Mutations in a minibinder against a DUF7344 domain-containing protein

The target was a DUF7344 domain-containing protein from Haloferacales.

Target sequence: MTFETDETDGDDAETELSPPVQLDGGELSLDAIFHILSNRRRRFVLYFLSDVRGPVGREELARRVATWEAGVDIDEATSEQVTRTTVSLDHAHLPRLEDDGVVTYDREADVVEPTDSLSKLEPYLELARPTDFD

Starting binder sequence: SNEEFIRIELNYDGNADDDEKLARRIIEVLRRLYPDSFPAVLRSGADFFKENGYPSLARAFEKEIQ

Co-folded model of the target and the binder:
């Protein structure tokens, strides 16, 4: 393919130079990164998983995220706040993160664990964290 | 209401100021990771957020393009 190009050809070539969003290869695409980072609750999930770096119970994860969203100390989130966060994790965020390969979710053990793909998100998470916590 | 509960649980968005701060942080990482392809990656992000219903993030990315 000739690439000497003008803006028209350059657009196509630049798309191929970007991370292989279209090709996947099992790696975390830029589109997936953008989608994951767009939701604050999902970022809180990832902050906690990054801090622990190991398996966590889904209930503990939901309690921590609810606590952070409410801006209160541990164990001070209400049961209603924790329940809302739990429903959101079960129906939206954990399935999405699992589909993107960022976590594994063992539903029988009720345990969530980060995969190695979390490392691709950590530069973004480290810079975003101050915005989410104040 | 159930519909409000589901909306909050599935997609809790921030305000425009929070989105602009988030966008700047993401862009800062993109500039470091993709210095040679930064214009293309920046455009890819702007297009993604526009097409997927994140207008505040899309606008912030578009500002950086200009």
């Amino acid at each position: 393919m000739t690439f000497e190009t003008d803006e028209t050809d350059g657009d196509d070539a630049e798309t191929e130079l970007s991370p292989p969003v279209q090709l996947d290869g099992g790696e975390l695409s830029l589109d997936a990164i953008f989608h994951i980072l767009s939701n604050r609750r999902r970022r809180f999930v990832l902050y906690f998983l990054s801090d622990v770096r190991g398996p966590v119970g889904r209930e503990e994860l939901a309690r921590r995220v609810a606590t952070w969203e409410a801006g209160v100390d541990i164990d001070e989130a209400t049961s209603e706040q924790v329940t809302r966060t739990t429903v959101s994790l079960d129906h939206a965020h954990l399935p999405r993160l699992e589909d993107d390969g960022v976590v594994t979710y063992d539903r029988e053990a009720d345990v969530v664990e980060p995969t190695d793909s979390l490392s691709k998100l950590e530069p973004y998470l480290e810079l975003a964290r101050p915005t989410d916590f104040d | 209401s159930n519909e409000e509960f589901i909306r909050i649980e599935l997609n809790y968005d921030g305000n425009a100021d929070d989105d602009e701060k988030l966008a700047r942080r993401i862009i800062e990482v993109l500039r470091r990771l993709y210095p040679d392809s930064f214009p293309a990656v920046l455009r890819s992000g702007a297009d993604f957020f526009k097409e997927n219903g994140y207008p505040s993030l899309a606008r912030a990315f578009e500002k950086e393009i200009q």

Nothing was measured at the bench, and all structures and effects on binding described here are a model's predictions.

The first trial made F48→Y in the binder's third helix, where the phenylalanine lay against target D31, F34 and H35. Predicted binding was much weaker, and the variant could not be placed reliably on the target. The added hydroxyl may have lacked room or a hydrogen-bonding partner.

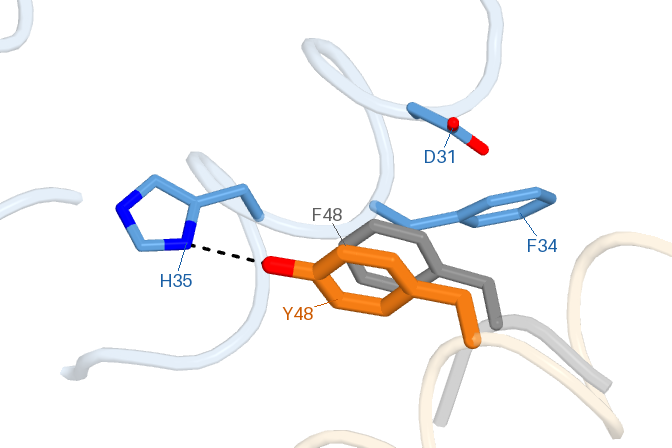
F48→Y beside target D31, F34 and H35, with the old side chain gray, the new one orange and target residues blue. In every panel, a dashed line is a polar contact in that particular model; some don't hold up in repeat predictions, and the text doesn't count them.

Trial 2, again on the starting design, made L30→K in helix 2, replacing a leucine that touched target F34 and Y124. The mutation was computed to be unfavorable. No dependable binding mode emerged, plausibly because a charge is costly to bury against these aromatic rings.

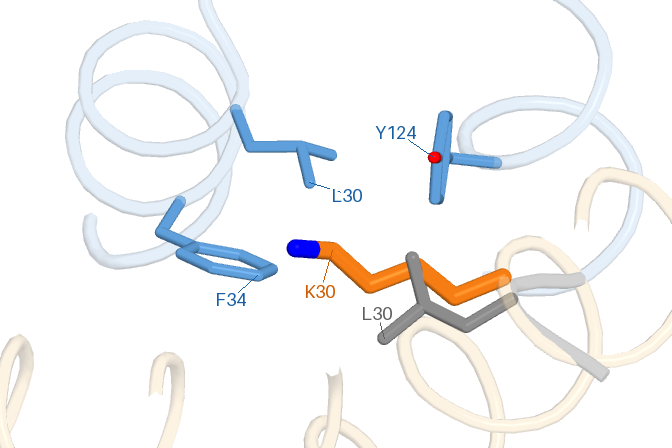
Binder L30→K, superimposed on the earlier pose, with target L30, F34 and Y124.

In trial 3, E9→I removed a helix 1 glutamate that formed salt bridges with target R41 and R84 and also touched S88. Predicted binding weakened, and the binder's placement became uncertain. Isoleucine cannot pair with an arginine's charge, which probably contributed.

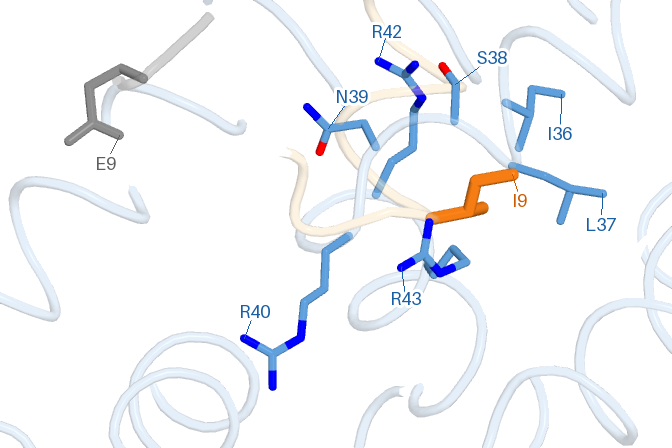
E9→I, superimposed on the earlier pose, near target residues including S38, N39, R40 and R43.

Trial 4 reversed a charge in helix 2 with R25→E, where the arginine rested on target L127 and A128. This was computed to be strongly unfavorable, with no trustworthy complex. The shorter glutamate may have offered too little aliphatic chain for packing, though the charge itself could also have mattered.

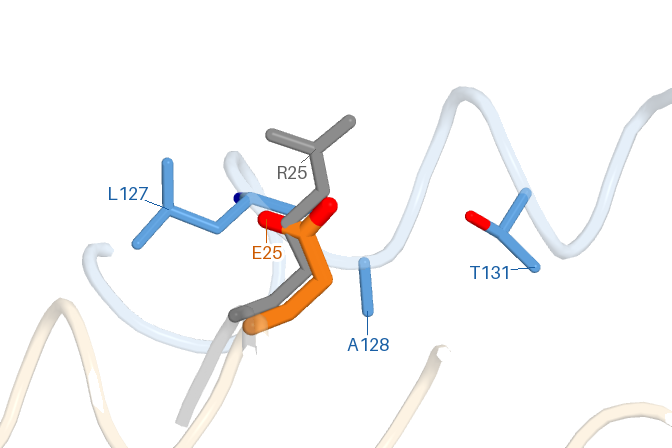
R25→E with target L127, A128 and T131.

Trial 5 made V29→A, at a helix 2 valine seated against target P123, Y124 and L127. Predicted binding was weaker, and the pose was poorly defined. Losing two methyl groups likely left this hydrophobic patch underfilled.

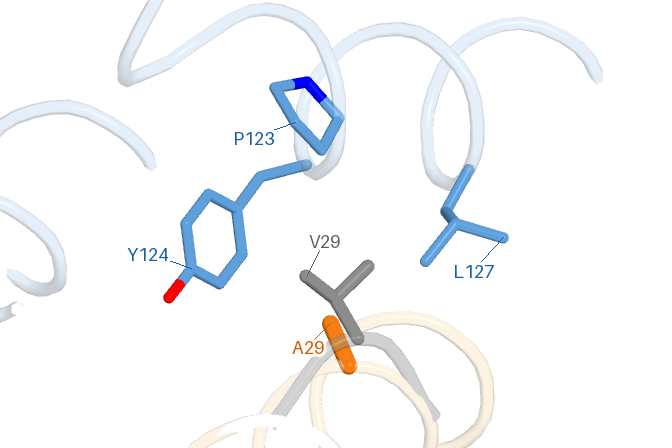
V29→A with target P123, Y124 and L127.

Trial 6, V29→A + F49→L, combined that truncation with a change to a helix 3 phenylalanine that contacted target F34. Predicted binding was far weaker than for the starting design, still the running best. Again no reliable pose was found. Since V29→A alone had cost less, losing the aromatic ring probably added to the damage.

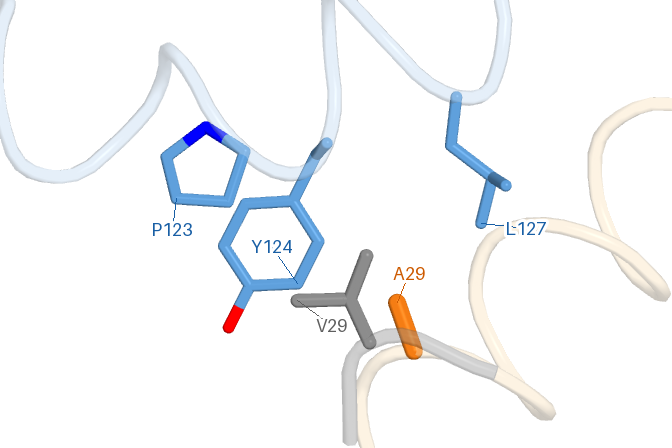
V29→A in the double mutant, with target P123, Y124 and L127.

In trial 7, S44→R replaced a helix 3 serine that only grazed target D31 and F34. Predicted binding became much stronger, and this variant became the running best. The arginine formed a salt bridge with target D31, and the binder shifted, bringing its I6 against target H91 and its F61 against target F34. A long, positive side chain apparently reached a carboxylate that serine could hardly use.

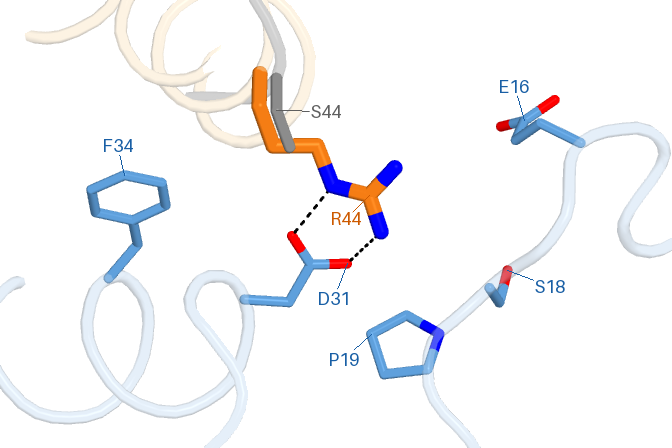
S44→R with target E16, S18, P19, D31 and F34.

With R44 carried forward, trial 8 made F5→L + E28→R. Binder F5, in helix 1, had brushed target R84 and V87, while E28, in helix 2, lay on target L127. The pair was computed to be unfavorable. L5 made no consistent contact and R28 still met target L127, but the binder moved, separating its R25 from target A128 and its I26 from target F34. That lost packing may explain the result, though neither mutation could be singled out.

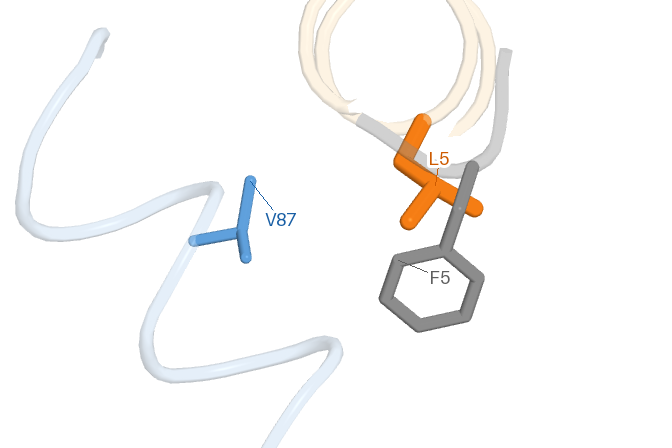
F5→L near target V87, with the old binder superimposed on the new pose.

Trial 9 tried E9→L, at the glutamate that still paired with target R41 and R84. Much weaker predicted binding followed, without a credible pose. As with isoleucine, a hydrophobic side chain seemed ill suited to this positively charged surface.

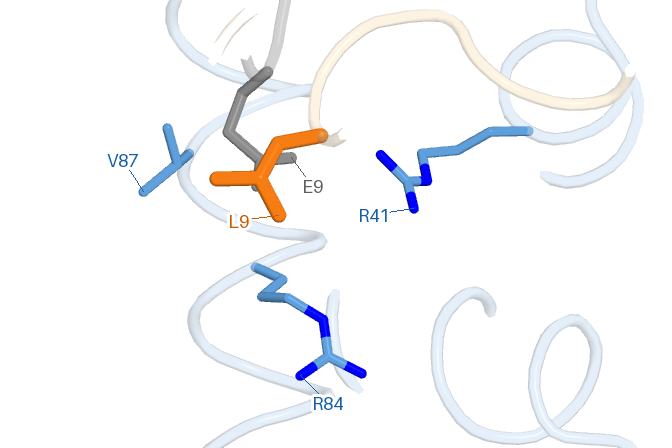
E9→L with target R41, R84 and V87.

Trial 10 made L30→V, shortening the binder leucine that sat against target F34 and Y124. The change was computed to be highly unfavorable, and the binding mode was left unresolved. Hydrophobicity alone appeared insufficient: valine has less reach than leucine, and its β-branching suits a helix less well.

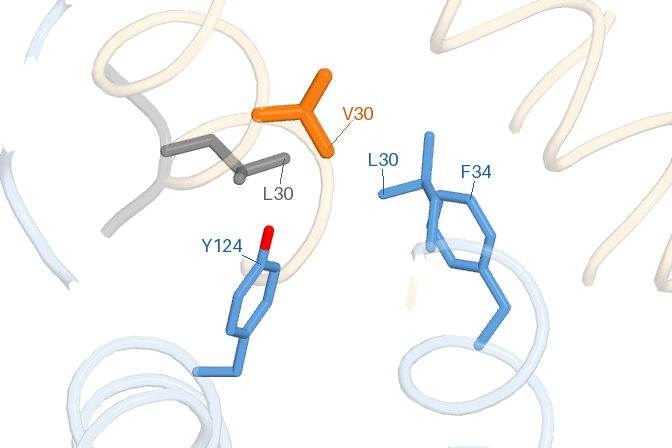
Binder L30→V with target L30, F34 and Y124.

In trial 11, V29→L enlarged the valine facing target P123, Y124 and L127. Predicted binding was far weaker. Leucine touched the same residues, but the pose shifted. Binder R25 gained a hydrogen bond to target T131 while leaving A128, and binder I26 and E28 came away from target F34 and L127, respectively. The extra bulk probably nudged helix 2 out of its seat.

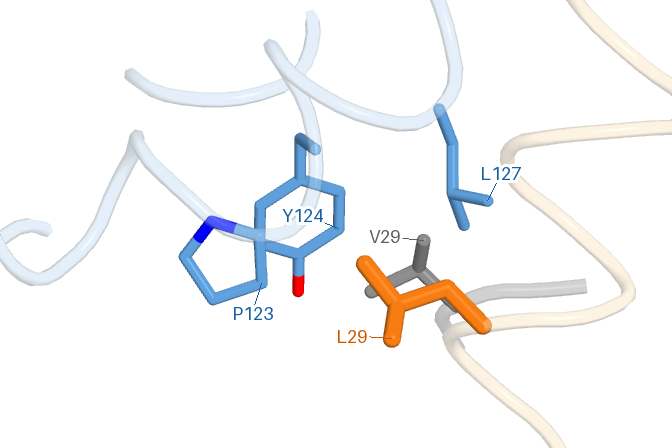
V29→L with target P123, Y124 and L127.

Trial 12 made F49→L on its own, removing the ring that met target F34. This was computed to be unfavorable. The binder adopted a different pose, with L49 against target L127 instead, suggesting that the aromatic contact had helped set its orientation.

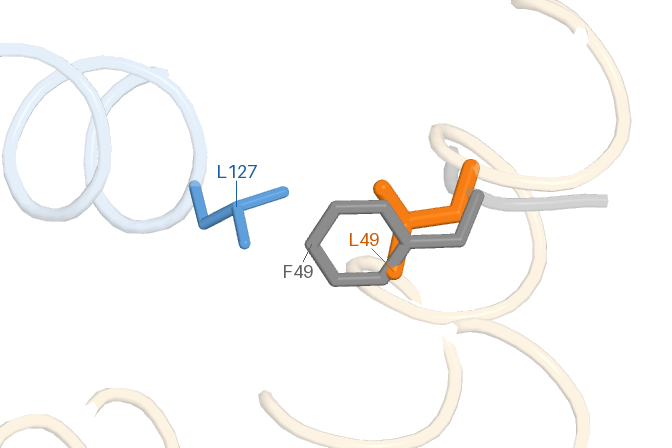
F49→L near target L127, with the old binder superimposed on the new pose.

Trial 13, F48→M, put a flexible side chain where the ring had covered target D31, F34 and H35. Predicted binding was much weaker. Methionine kept D31 and H35 but lost F34. In the shifted pose, binder D18, F49 and N52 picked up target T131, S38 and H35, respectively, while binder I6, R25 and I26 lost target H91, A128 and F34. Together with the tyrosine result, this suggested a preference for a flat, wholly nonpolar ring.

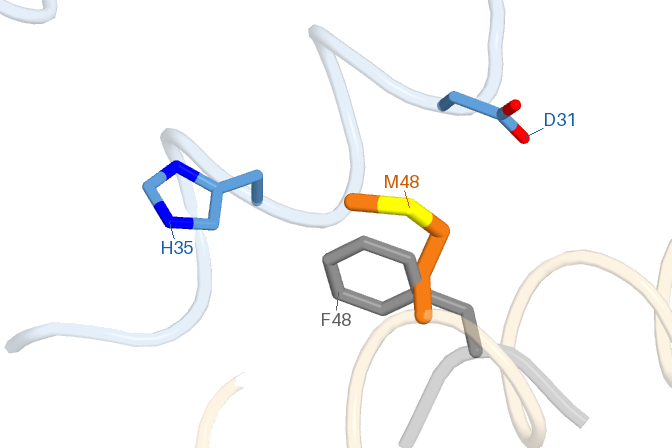
F48→M near target D31 and H35, with the old binder superimposed on the new pose.

Trial 14 made D18→Q, at a helix 2 aspartate with no persistent target contact. The mutation was computed to be favorable and joined R44 in the running best. Glutamine only skimmed target T131. The pose shifted, with binder I6 leaving target H91, binder L10 leaving target A92, and binder E9 losing its salt bridge to target R41. These contacts did not explain the gain, although removing a negative charge near the target's acidic C-terminus might have helped.

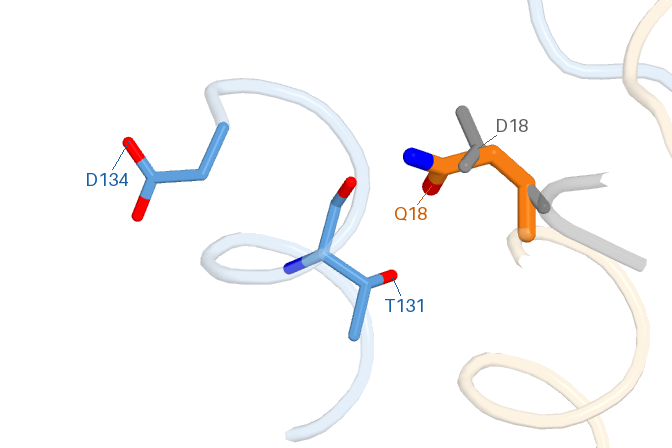
D18→Q with target T131 and D134.

In trial 15, P39→D replaced a helix 3 proline that had no regular partner on the target. Predicted binding was essentially unchanged, and the mutation was not kept. The aspartate found no partner either, as might be expected outside the interface.

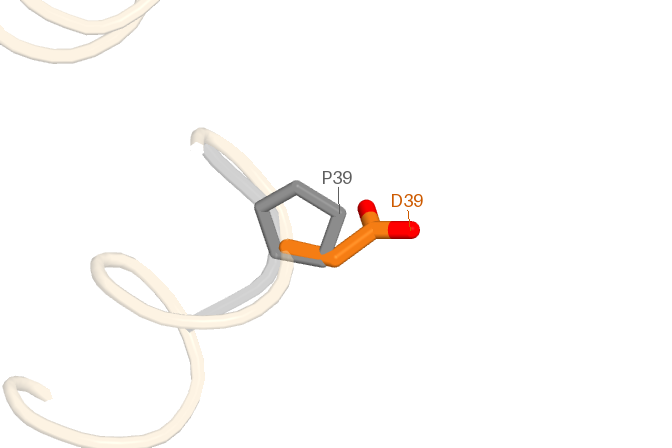
P39→D, with no target residue close enough to be drawn.

Trial 16 made N11→G + A23→G. Binder N11, in the loop after helix 1, had a backbone hydrogen bond to target N39, whereas A23, in helix 2, made no lasting target contact. Predicted binding was stronger, and both mutations entered the running best. G11 lost that bond and only lightly touched target N39, R40, R41 and E69. As the pose adjusted, binder E9 gained a backbone hydrogen bond to target R41, and binder L10 and L22 settled on target A92 and A128, respectively. Glycine may have let the loop fit more closely, but neither mutation was tested alone.

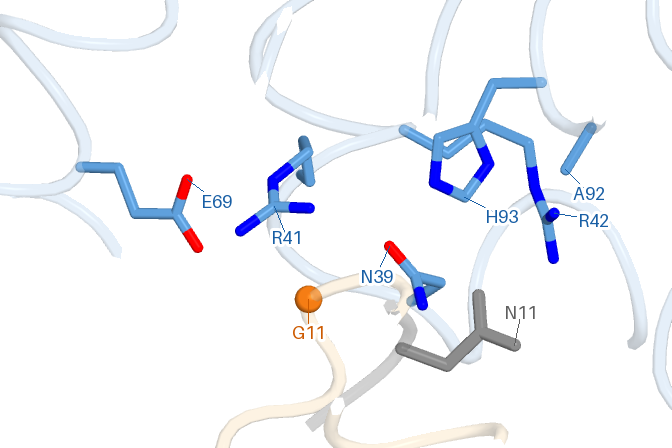
N11→G with target N39, R41, R42, E69, A92 and H93.

Trial 17 repeated V29→L on this new background, where the valine still contacted target P123, Y124 and L127. Predicted binding was weaker. Leucine retained those partners, but binder L10 lost target A92 and binder L22 lost target R43. Again, added bulk seemed to disturb packing elsewhere.

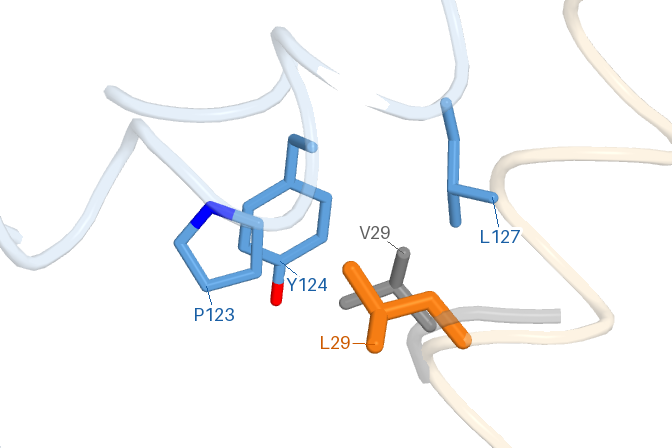
V29→L in the glycine-containing design, with target P123, Y124 and L127.

Trial 18 made V29→W, at the same valine on the same patch. It was computed to be strongly unfavorable. Tryptophan also touched target P123, Y124 and L127, but binder L10 lost its contact with target A92 and its backbone hydrogen bonds to target N39 and H93. The large ring may have levered the end of helix 1 away.

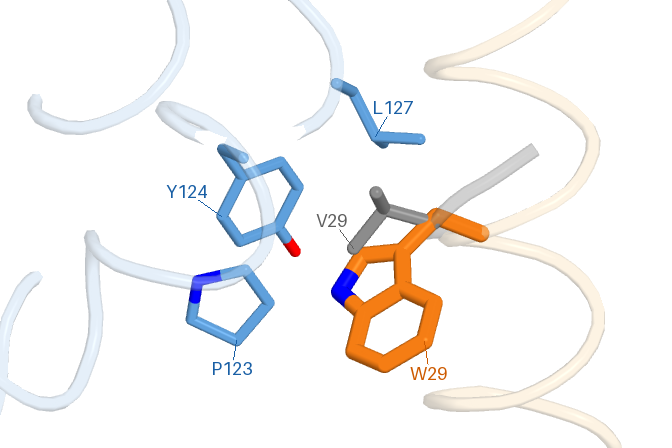
V29→W with target P123, Y124 and L127.

The best design overall came from trial 16 and carried N11→G + D18→Q + A23→G + S44→R. Its interface was modelled with confidence, and its predicted binding was much stronger than the starting design's.

Final binder sequence: SNEEFIRIELGYDGNADQDEKLGRRIIEVLRRLYPDSFPAVLRRGADFFKENGYPSLARAFEKEIQ

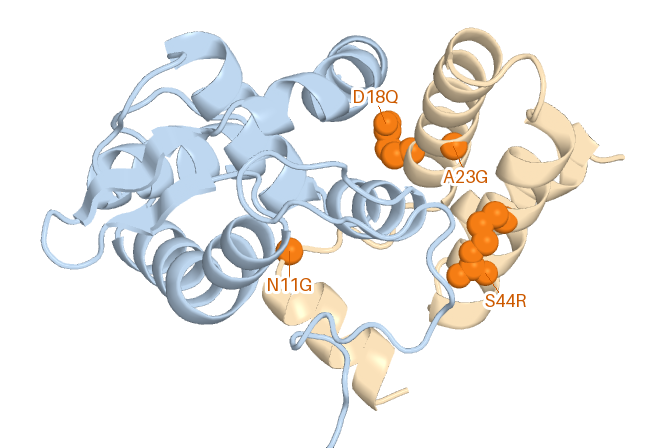
The whole final complex, with the target pale blue, the binder pale orange and side chains that differ from the start as orange spheres.

For this target, the predictions favored closely fitted hydrophobic side chains over the surface formed by its F34, L37, P123, Y124 and L127. Binder I26, V29, L30 and L33 supplied these from helix 2, supported by F48, F49 and F61 on target F34. Shape mattered where it was tested: valine at position 29 outperformed both smaller and larger residues, leucine at 30 outperformed valine and lysine, and phenylalanine was preferred at 48 and 49.

Around that core, the predictions favored arginine at binder position 44, paired with target D31, which gave the largest single gain. They also favored arginine over glutamate at 25, glutamine over aspartate at 18, and glycines at 11 and 23 as a pair. Binder E9 and L10 held the end of helix 1 through backbone hydrogen bonds to target R41, N39 and H93. Glutamate at 9 was preferred to isoleucine or leucine, although its salt bridges were absent from the final complex. The changes to avoid, by these predictions, were resizing the core side chains, adding polar groups among them, and placing a hydrophobic residue at position 9 beside the target's arginines.